# Pairing a minibinder with a LuxR family regulator

The starting design is a 63-residue minibinder that lays its first strand alongside a strand of its target, a two-component transcriptional regulator of the LuxR family from Leptolyngbya.

Starting binder: PNYTVFSLFLFMKENGKTYVKAIEFVEFDGKVYPLAEIDYETESDDIEEIVEEIEEEFEELLQ

Target: MRKALIIAADAALGSALTNWLALDEFETIVAWDSFIGLRLAQDHQPDLILCDVSMPELDGFGILDELQINPAEKKPWIVLIGQSDDASRAFAAGANGFLFKSTALSNVLRSMQSYTCKIQQDSEPK

Predicted structure:
Amino acid sequence: MRKALIIAADAALGSALTNWLALDEFETIVAWDSFIGLRLAQDHQPDLILCDVSMPELDGFGILDELQINPAEKKPWIVLIGQSDDASRAFAAGANGFLFKSTALSNVLRSMQSYTCKIQQDSEPK
Amino acid sequence: PNYTVFSLFLFMKENGKTYVKAIEFVEFDGKVYPLAEIDYETESDDIEEIVEEIEEEFEELLQ
């Protein structure tokens, strides 16, 4: 079974990635802190590292640079997680992949729920 | 009930092609559940257009 390391401070994101990667037969390790994540990357030599660019102390680009300075014998696939406009920069920095989170459909769903509730409220008084 | 829908788009580039794995989740009561998954490959580099196409497919699933 292949190993993946997830470096992200967002618990919901970490859970989603763990569930998703389990479907592709990955065993996952989650780090909530950039420096803990770097230690785990060296100690466990994962096949895949997913790293959030918006980490509070050392961001995902900084983590990518540190991994390139101290390369393991087996090089992991490195995926940066960020906003859509980070993708070009991520690939230019040497990332093998880029992950984008979108809540666009969440806004559509909430708008439909709000509209339905508004219609019900307006109809009831009449 | 209160739930949040979000999507993850993984972009990978290899041999002049862009490979996209996209998965839609719902978050409810502190737990995350997968709803749908799409695998997509294209020679396009237009990330916004690719995302729009996949989001349209996901939107149809929500209806």

Binder S7, F9 and F11 form backbone hydrogen bonds with target S102, F100 and F98, respectively. The binder's sheet also meets the target helix bearing A16 and W20, while its own helix covers target F100 and L105. All structures and binding effects here are computed, with nothing measured in an assay.

Each mutant carries swaps in the binder and is compared with the baseline, the best design so far.

## The sheet and the surfaces it covers

The first mutant swaps F to L at position 6 and L to I at position 10. On the first strand, F6 touches target A16 and K101, and L10 touches target V79. The mutant is expected to be a weaker binder and is dropped. It has no reliable pose, so contacts cannot explain the loss.

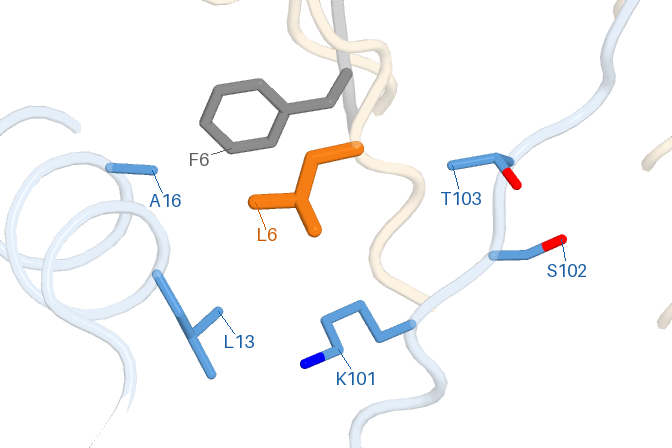
F to L at position 6, with the old side chain gray, the new one orange, and target residues including A16 and K101 blue. The close-ups each come from a single predicted structure, whose polar contacts are dashed; the text goes by what most predictions agree on, which may be fewer bonds.

Next comes V to A at position 32, where the third strand rests against target A16. Predicted binding is about the same, and the baseline stays. Alanine still reaches A16, suggesting that valine's extra bulk adds little.

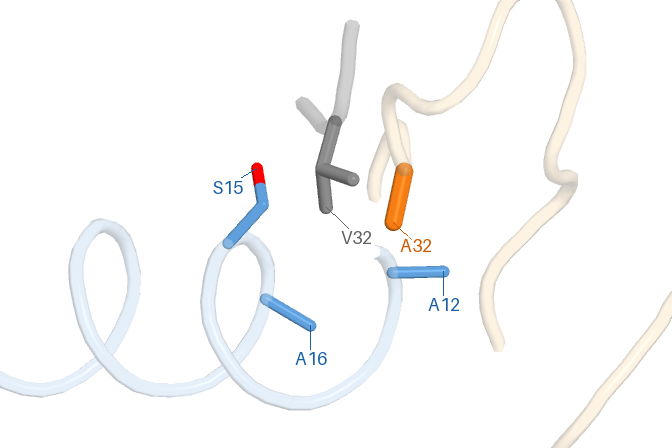
V to A at position 32, beside target A12, S15 and A16.

V to H at position 32 replaces that same contact with target A16. This mutant is expected to bind about as well and is not kept. Histidine touches target S15 and A16, and the pose shifts: binder F25 gains target W20, while binder L8 loses target L13 and L99. Gains and losses may cancel.

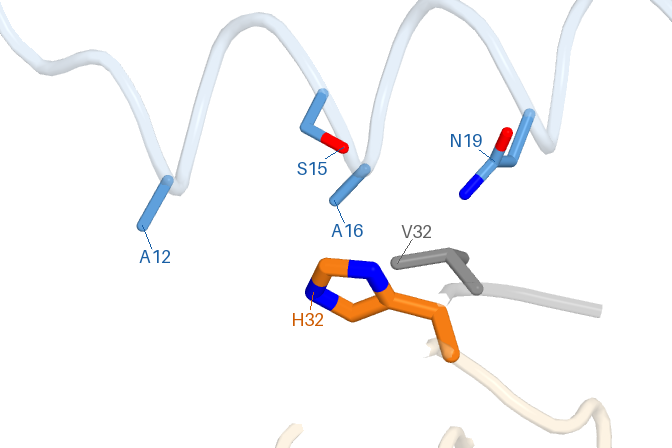
V to H at position 32, with target A12, S15, A16 and N19.

Another mutant combines F to V at position 11, K to H at position 21 and E to L at position 24. F11 lies against target F91 and pairs with F98, K21 touches target W20, and E24 grazes target L105. A stronger binder is expected, and it becomes the baseline. V11 preserves the old contacts, H21 has no consistent partner, and L24 still only grazes. Binder Y3 gains target Q113, but the contacts offer no clear explanation.

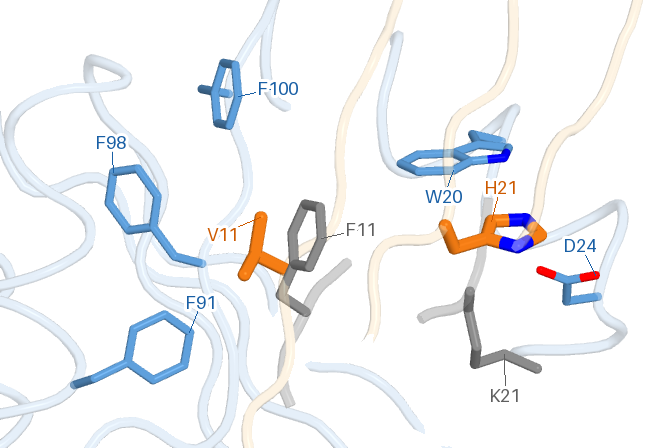
F to V at position 11 and K to H at position 21, with target W20, F91 and F98.

F to A at position 9 comes with V to A at position 32. F9 pairs with target F100 and leans on F100 and S102; V32 has no stable contact in this baseline. The result is expected to be a stronger binder, and both swaps carry forward. A9 retains its contacts with target F100, and A32 brushes target N19. Binder I47 reaches target S84 and A87, and binder L24 reaches target V108, although hydrogen bonds to target S102 and S106 disappear. Since A32 alone was neutral earlier, the smaller residue at position 9 may be letting the binder's helix settle closer.

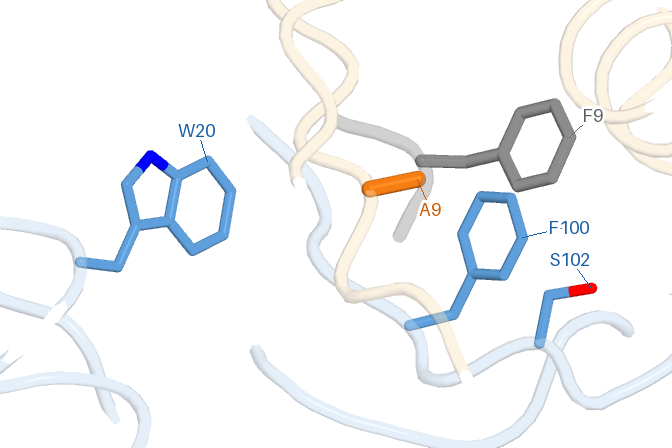
F to A at position 9, with target W20, F100 and S102.

The next swaps are L to M at position 8, H to Y at position 21 and E to L at position 48. L8 sits among target L17, W20 and K101, H21 now touches target W20, and E48 has no regular partner. Expected to be a weaker binder, this mutant is discarded. The pose moves, M8 meets target L99, F100 and K101, and Y21 only skims target W20. Poorer coverage of that tryptophan may contribute.

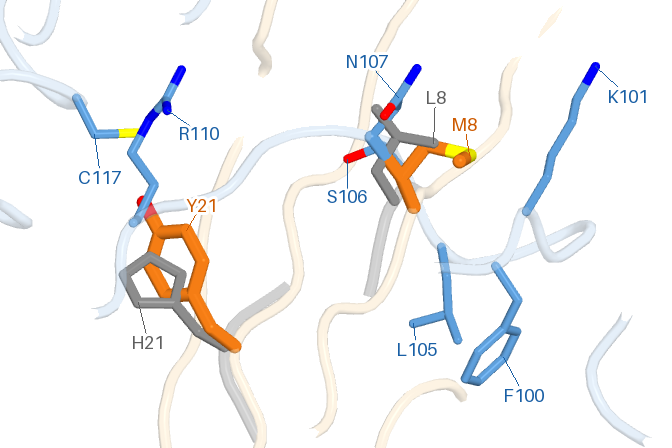
L to M at position 8 and H to Y at position 21, with the old binder overlaid on the new pose and target residues including F100, K101 and L105.

## The ends of the first strand and the sheet's edge

K to P at position 13 is paired with I to L at position 50. K13 touches target F91 and shares a backbone hydrogen bond with target N96, while I50 brushes target F100. A far weaker binder is expected, so the baseline holds. P13 keeps the F91 contact but loses the bond, and L50 has no lasting contact. Proline lacks an amide hydrogen and probably disrupts the strand pairing, though its effect is not isolated.

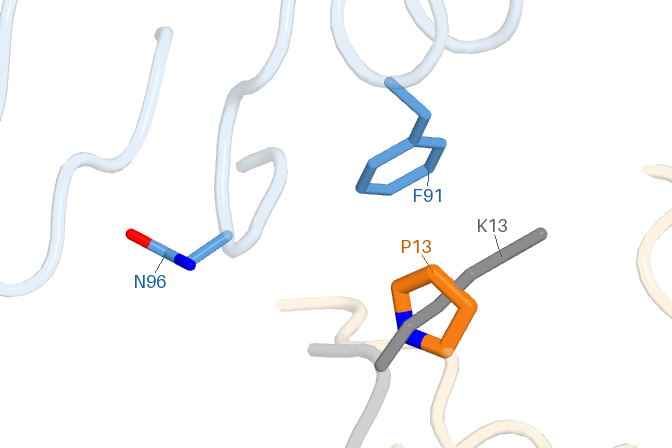
K to P at position 13, beside target F91 and N96.

Consider Y to R at position 3 with I to E at position 23. Y3, in a loop, touches target L109, and I23, on the second strand, touches target W20. This mutant is expected to be a much weaker binder and is set aside. R3 makes no dependable contact, and E23 hardly reaches the tryptophan. Charged groups probably suit these nonpolar surfaces poorly.

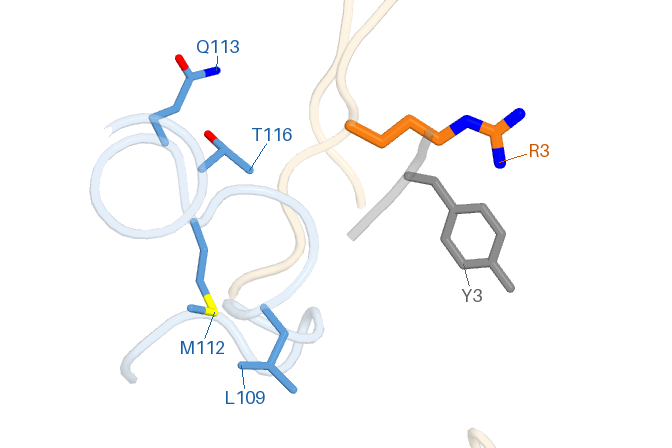
Y to R at position 3, with target L109, M112, Q113 and T116.

A to K at position 32 changes a residue that just grazes target N19. Little change in binding is predicted, and alanine stays. Lysine finds no consistent partner, which fits a tolerant position at the rim.

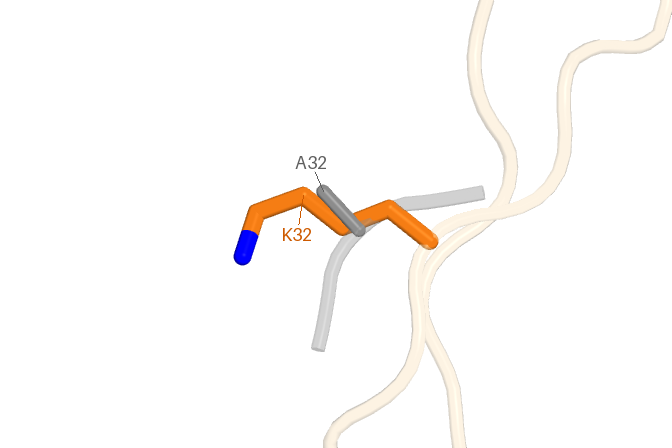
A to K at position 32, with no target residue near enough to draw.

M to F at position 12 alters a first-strand residue resting on target W77. An equally good binder is expected, more or less, and methionine remains. Phenylalanine also touches W77, although binder L10 loses target L99. One nonpolar side chain apparently stands in for another.

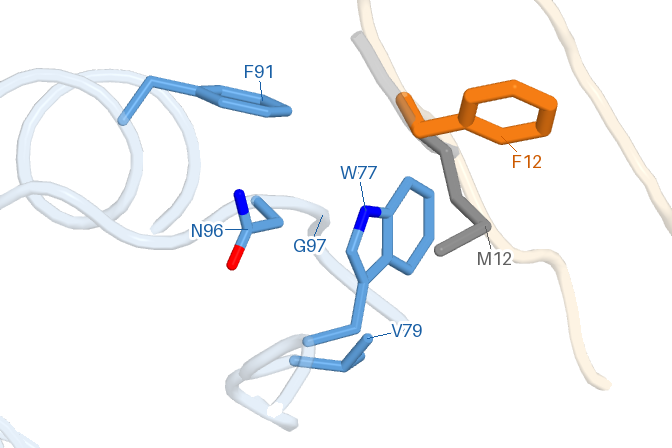
M to F at position 12, among target W77, V79, F91, N96 and G97.

On the third strand, E to R at position 37 replaces a glutamate lying near target D24. The mutant is expected to be a stronger binder and becomes the baseline. R37 forms a salt bridge with that aspartate, and binder M12 gains target N96 and G97. Turning repulsion between like charges into attraction is the likely cause.

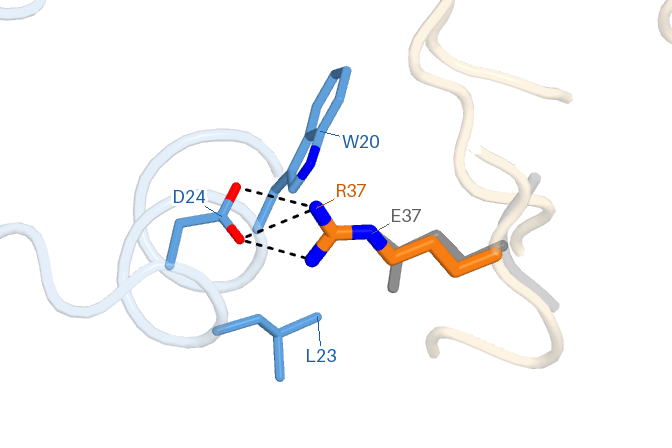
E to R at position 37, with target W20, L23 and D24.

Now take M to Y at position 12, where methionine touches target W77, V79, N96 and G97. The prediction is a weaker binder, and the swap is rejected. Of those partners, tyrosine keeps only W77. Because phenylalanine was tolerated, the hydroxyl may be hard to accommodate, though methionine also has more to lose in this baseline.

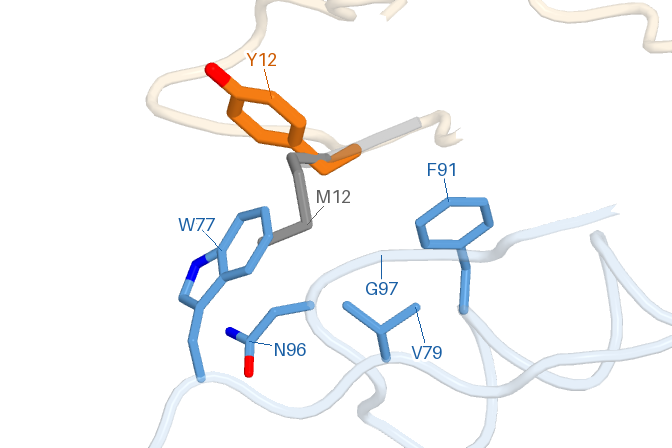
M to Y at position 12, among target W77, V79, F91, N96 and G97.

## The first strand and the binder's helix

S to D at position 7 accompanies V to K at position 51. S7 pairs with target S102, and V51, on the helix, touches target F100. Together they are expected to make a weaker binder, and neither is kept. Both contacts survive, but binder E55 loses its hydrogen bonds to the backbone of target S106 and N107. Partly burying new charges may be costly.

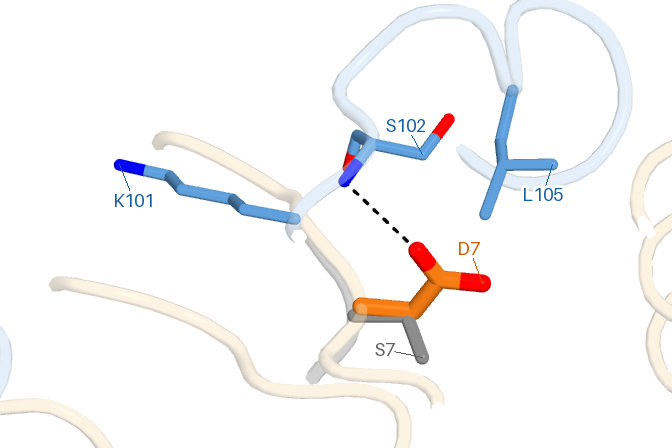
S to D at position 7, beside target K101, S102 and L105.

The following mutant has Y to N at position 3 and E to M at position 55. Y3 touches target L109 and M112, bonding to the latter's backbone. E55 touches target L105 and N107 and bonds to the backbone of S106 and N107. It is expected to be a weaker binder, leaving the baseline in place. N3 has no persistent contact, and M55 touches only target A104. Methionine's side chain cannot replace glutamate's hydrogen bonds, but either swap could be responsible.

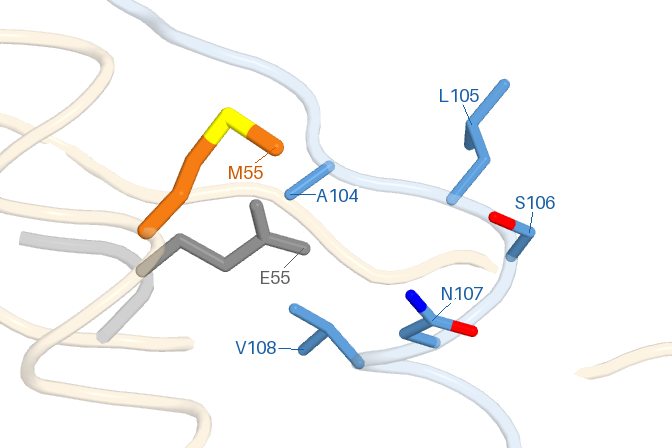
E to M at position 55, with target A104 through V108.

S to I at position 7, M to Y at position 12 and S to K at position 44 arrive together. S7 pairs with target S102, M12 touches target W77, V79, N96 and G97, and loop residue S44 has no firm contact. A weaker binder is expected, and nothing carries forward. I7 adds target L105 and K44 stays unengaged, while Y12 keeps only target W77 and binder K13 loses its bond to target N96. Tyrosine, already unfavorable alone, is the likeliest cause.

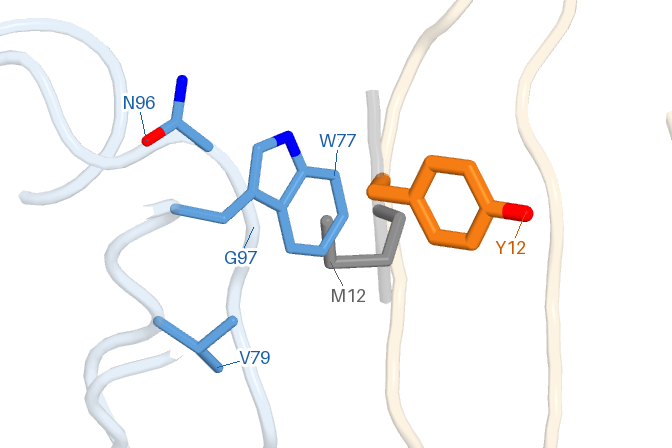
M to Y at position 12, with target W77, V79, N96 and G97.

Next, K to G at position 13 joins I to T at position 23. K13 touches target F91 and pairs with N96, and I23 rests on target W20. This mutant is expected to be a far weaker binder and is dropped. No trustworthy pose emerges. Glycine may loosen the strand and threonine offers less nonpolar surface, but both explanations are conjecture.

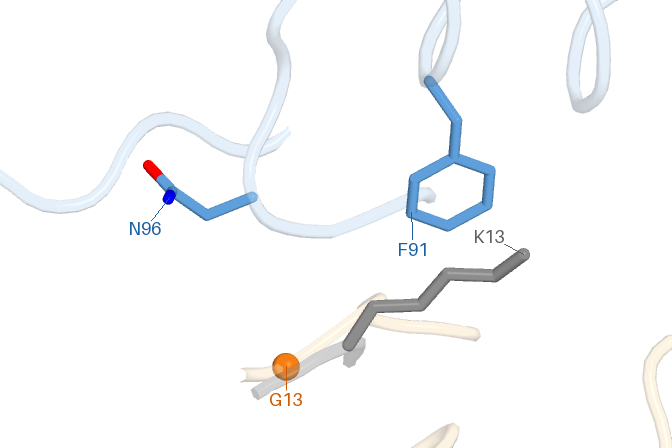
K to G at position 13, with the mutant overlaid on the earlier pose beside target F91 and N96.

V to W at position 5 comes with V to W at position 51. V5 nestles among target L105, L109 and M112, and V51 touches target F100. The expectation is a much weaker binder, so both valines stay. W51 touches target F100 and L105, but W5 holds none of valine's contacts. Tryptophan may be too large for position 5.

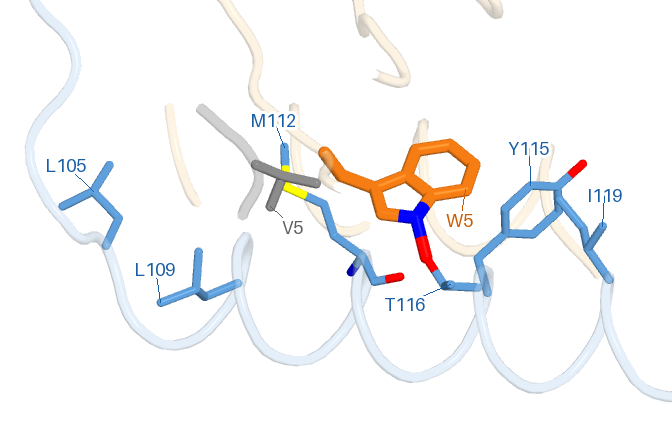
V to W at position 5, with target residues including L105, L109 and M112.

Another mutant combines S to I at position 7 with I to A at position 23. S7 pairs with target S102, and I23 touches target W20. It is expected to be a stronger binder and becomes the baseline. I7 keeps the backbone bond and adds packing against target S102 and L105. A23 still touches target W20, as binder F25 now does, and binder P34 reaches target L23. Isoleucine may bury more surface while alanine lets the sheet approach, but their contributions cannot be separated.

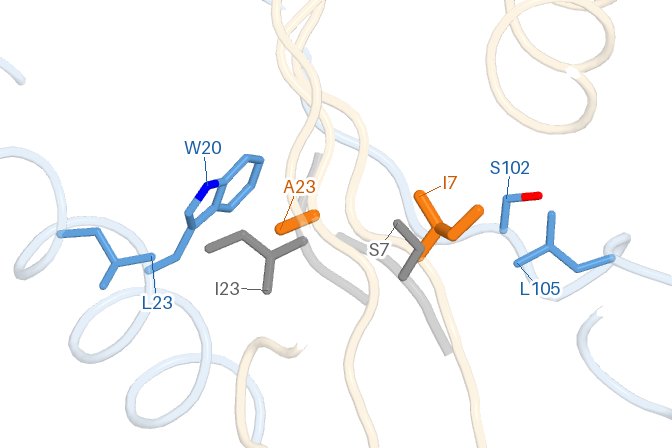
S to I at position 7 and I to A at position 23, with target W20, L23, S102 and L105.

M to Y at position 12 is combined with K to P at position 13 and F to I at position 58. M12 touches target W77, V79, N96 and G97, K13 touches target F91 and pairs with N96, and F58 skims target V108. The mutant is expected to be a weaker binder and is not adopted. Y12 retains only target W77, P13 loses the backbone bond, and I58 has no stable contact. The losses at positions 12 and 13 echo earlier mutants and probably outweigh new packing along the strand.

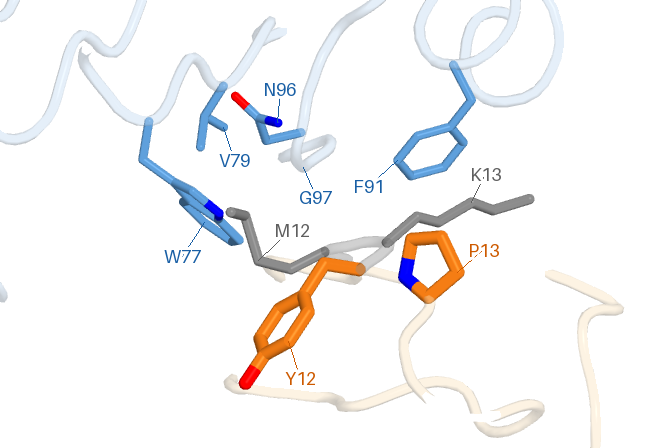
M to Y at position 12 and K to P at position 13, with target W77, V79, F91, N96 and G97.

## The whole interface

The best design is the baseline that acquired I7 and A23. It also carries A9, V11, H21, L24, A32 and R37. It is expected to be a far stronger binder than the start, and its interface is predicted with confidence.

Final binder: PNYTVFILALVMKENGKTYVHAALFVEFDGKAYPLARIDYETESDDIEEIVEEIEEEFEELLQ

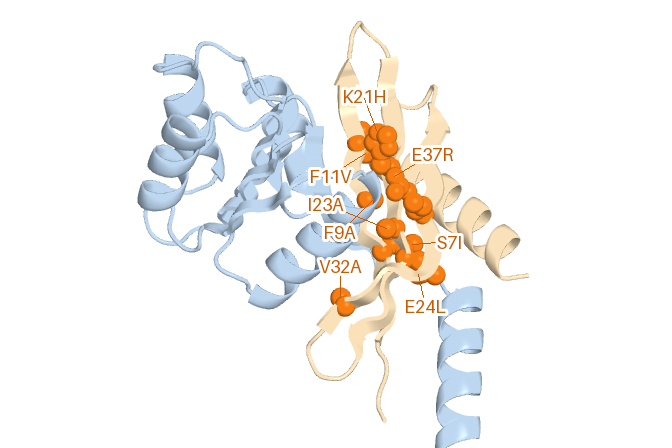
The final complex, with the target pale blue, the binder pale orange, and side chains that differ from the start as orange spheres.

The predictions favor an unbroken strand whose backbone at positions 7, 9, 11 and 13 pairs with target S102, F100, F98 and N96. Its side chains are mostly nonpolar: valine at 5 against target L109 and M112, isoleucine at 7 against L105, alanine at 9 against F100, valine at 11 against F91, and methionine at 12 against W77. Leucines at 8 and 10 cover target W20 and V79, respectively.

Around that strand, they favor binder A23 and F25 against target W20, binder I47 and V51 over target F100, and arginine at 37 opposite target D24, the only gain traced to a single swap. Position 32 tolerates varied side chains.

They disfavor tyrosine at 12 and a negative charge at 37. With less certainty, because these swaps came in combinations, they also argue against proline or glycine at 13, tryptophan at 5, charges at 7 and 51, polar residues at 23, and giving up binder Y3 or E55.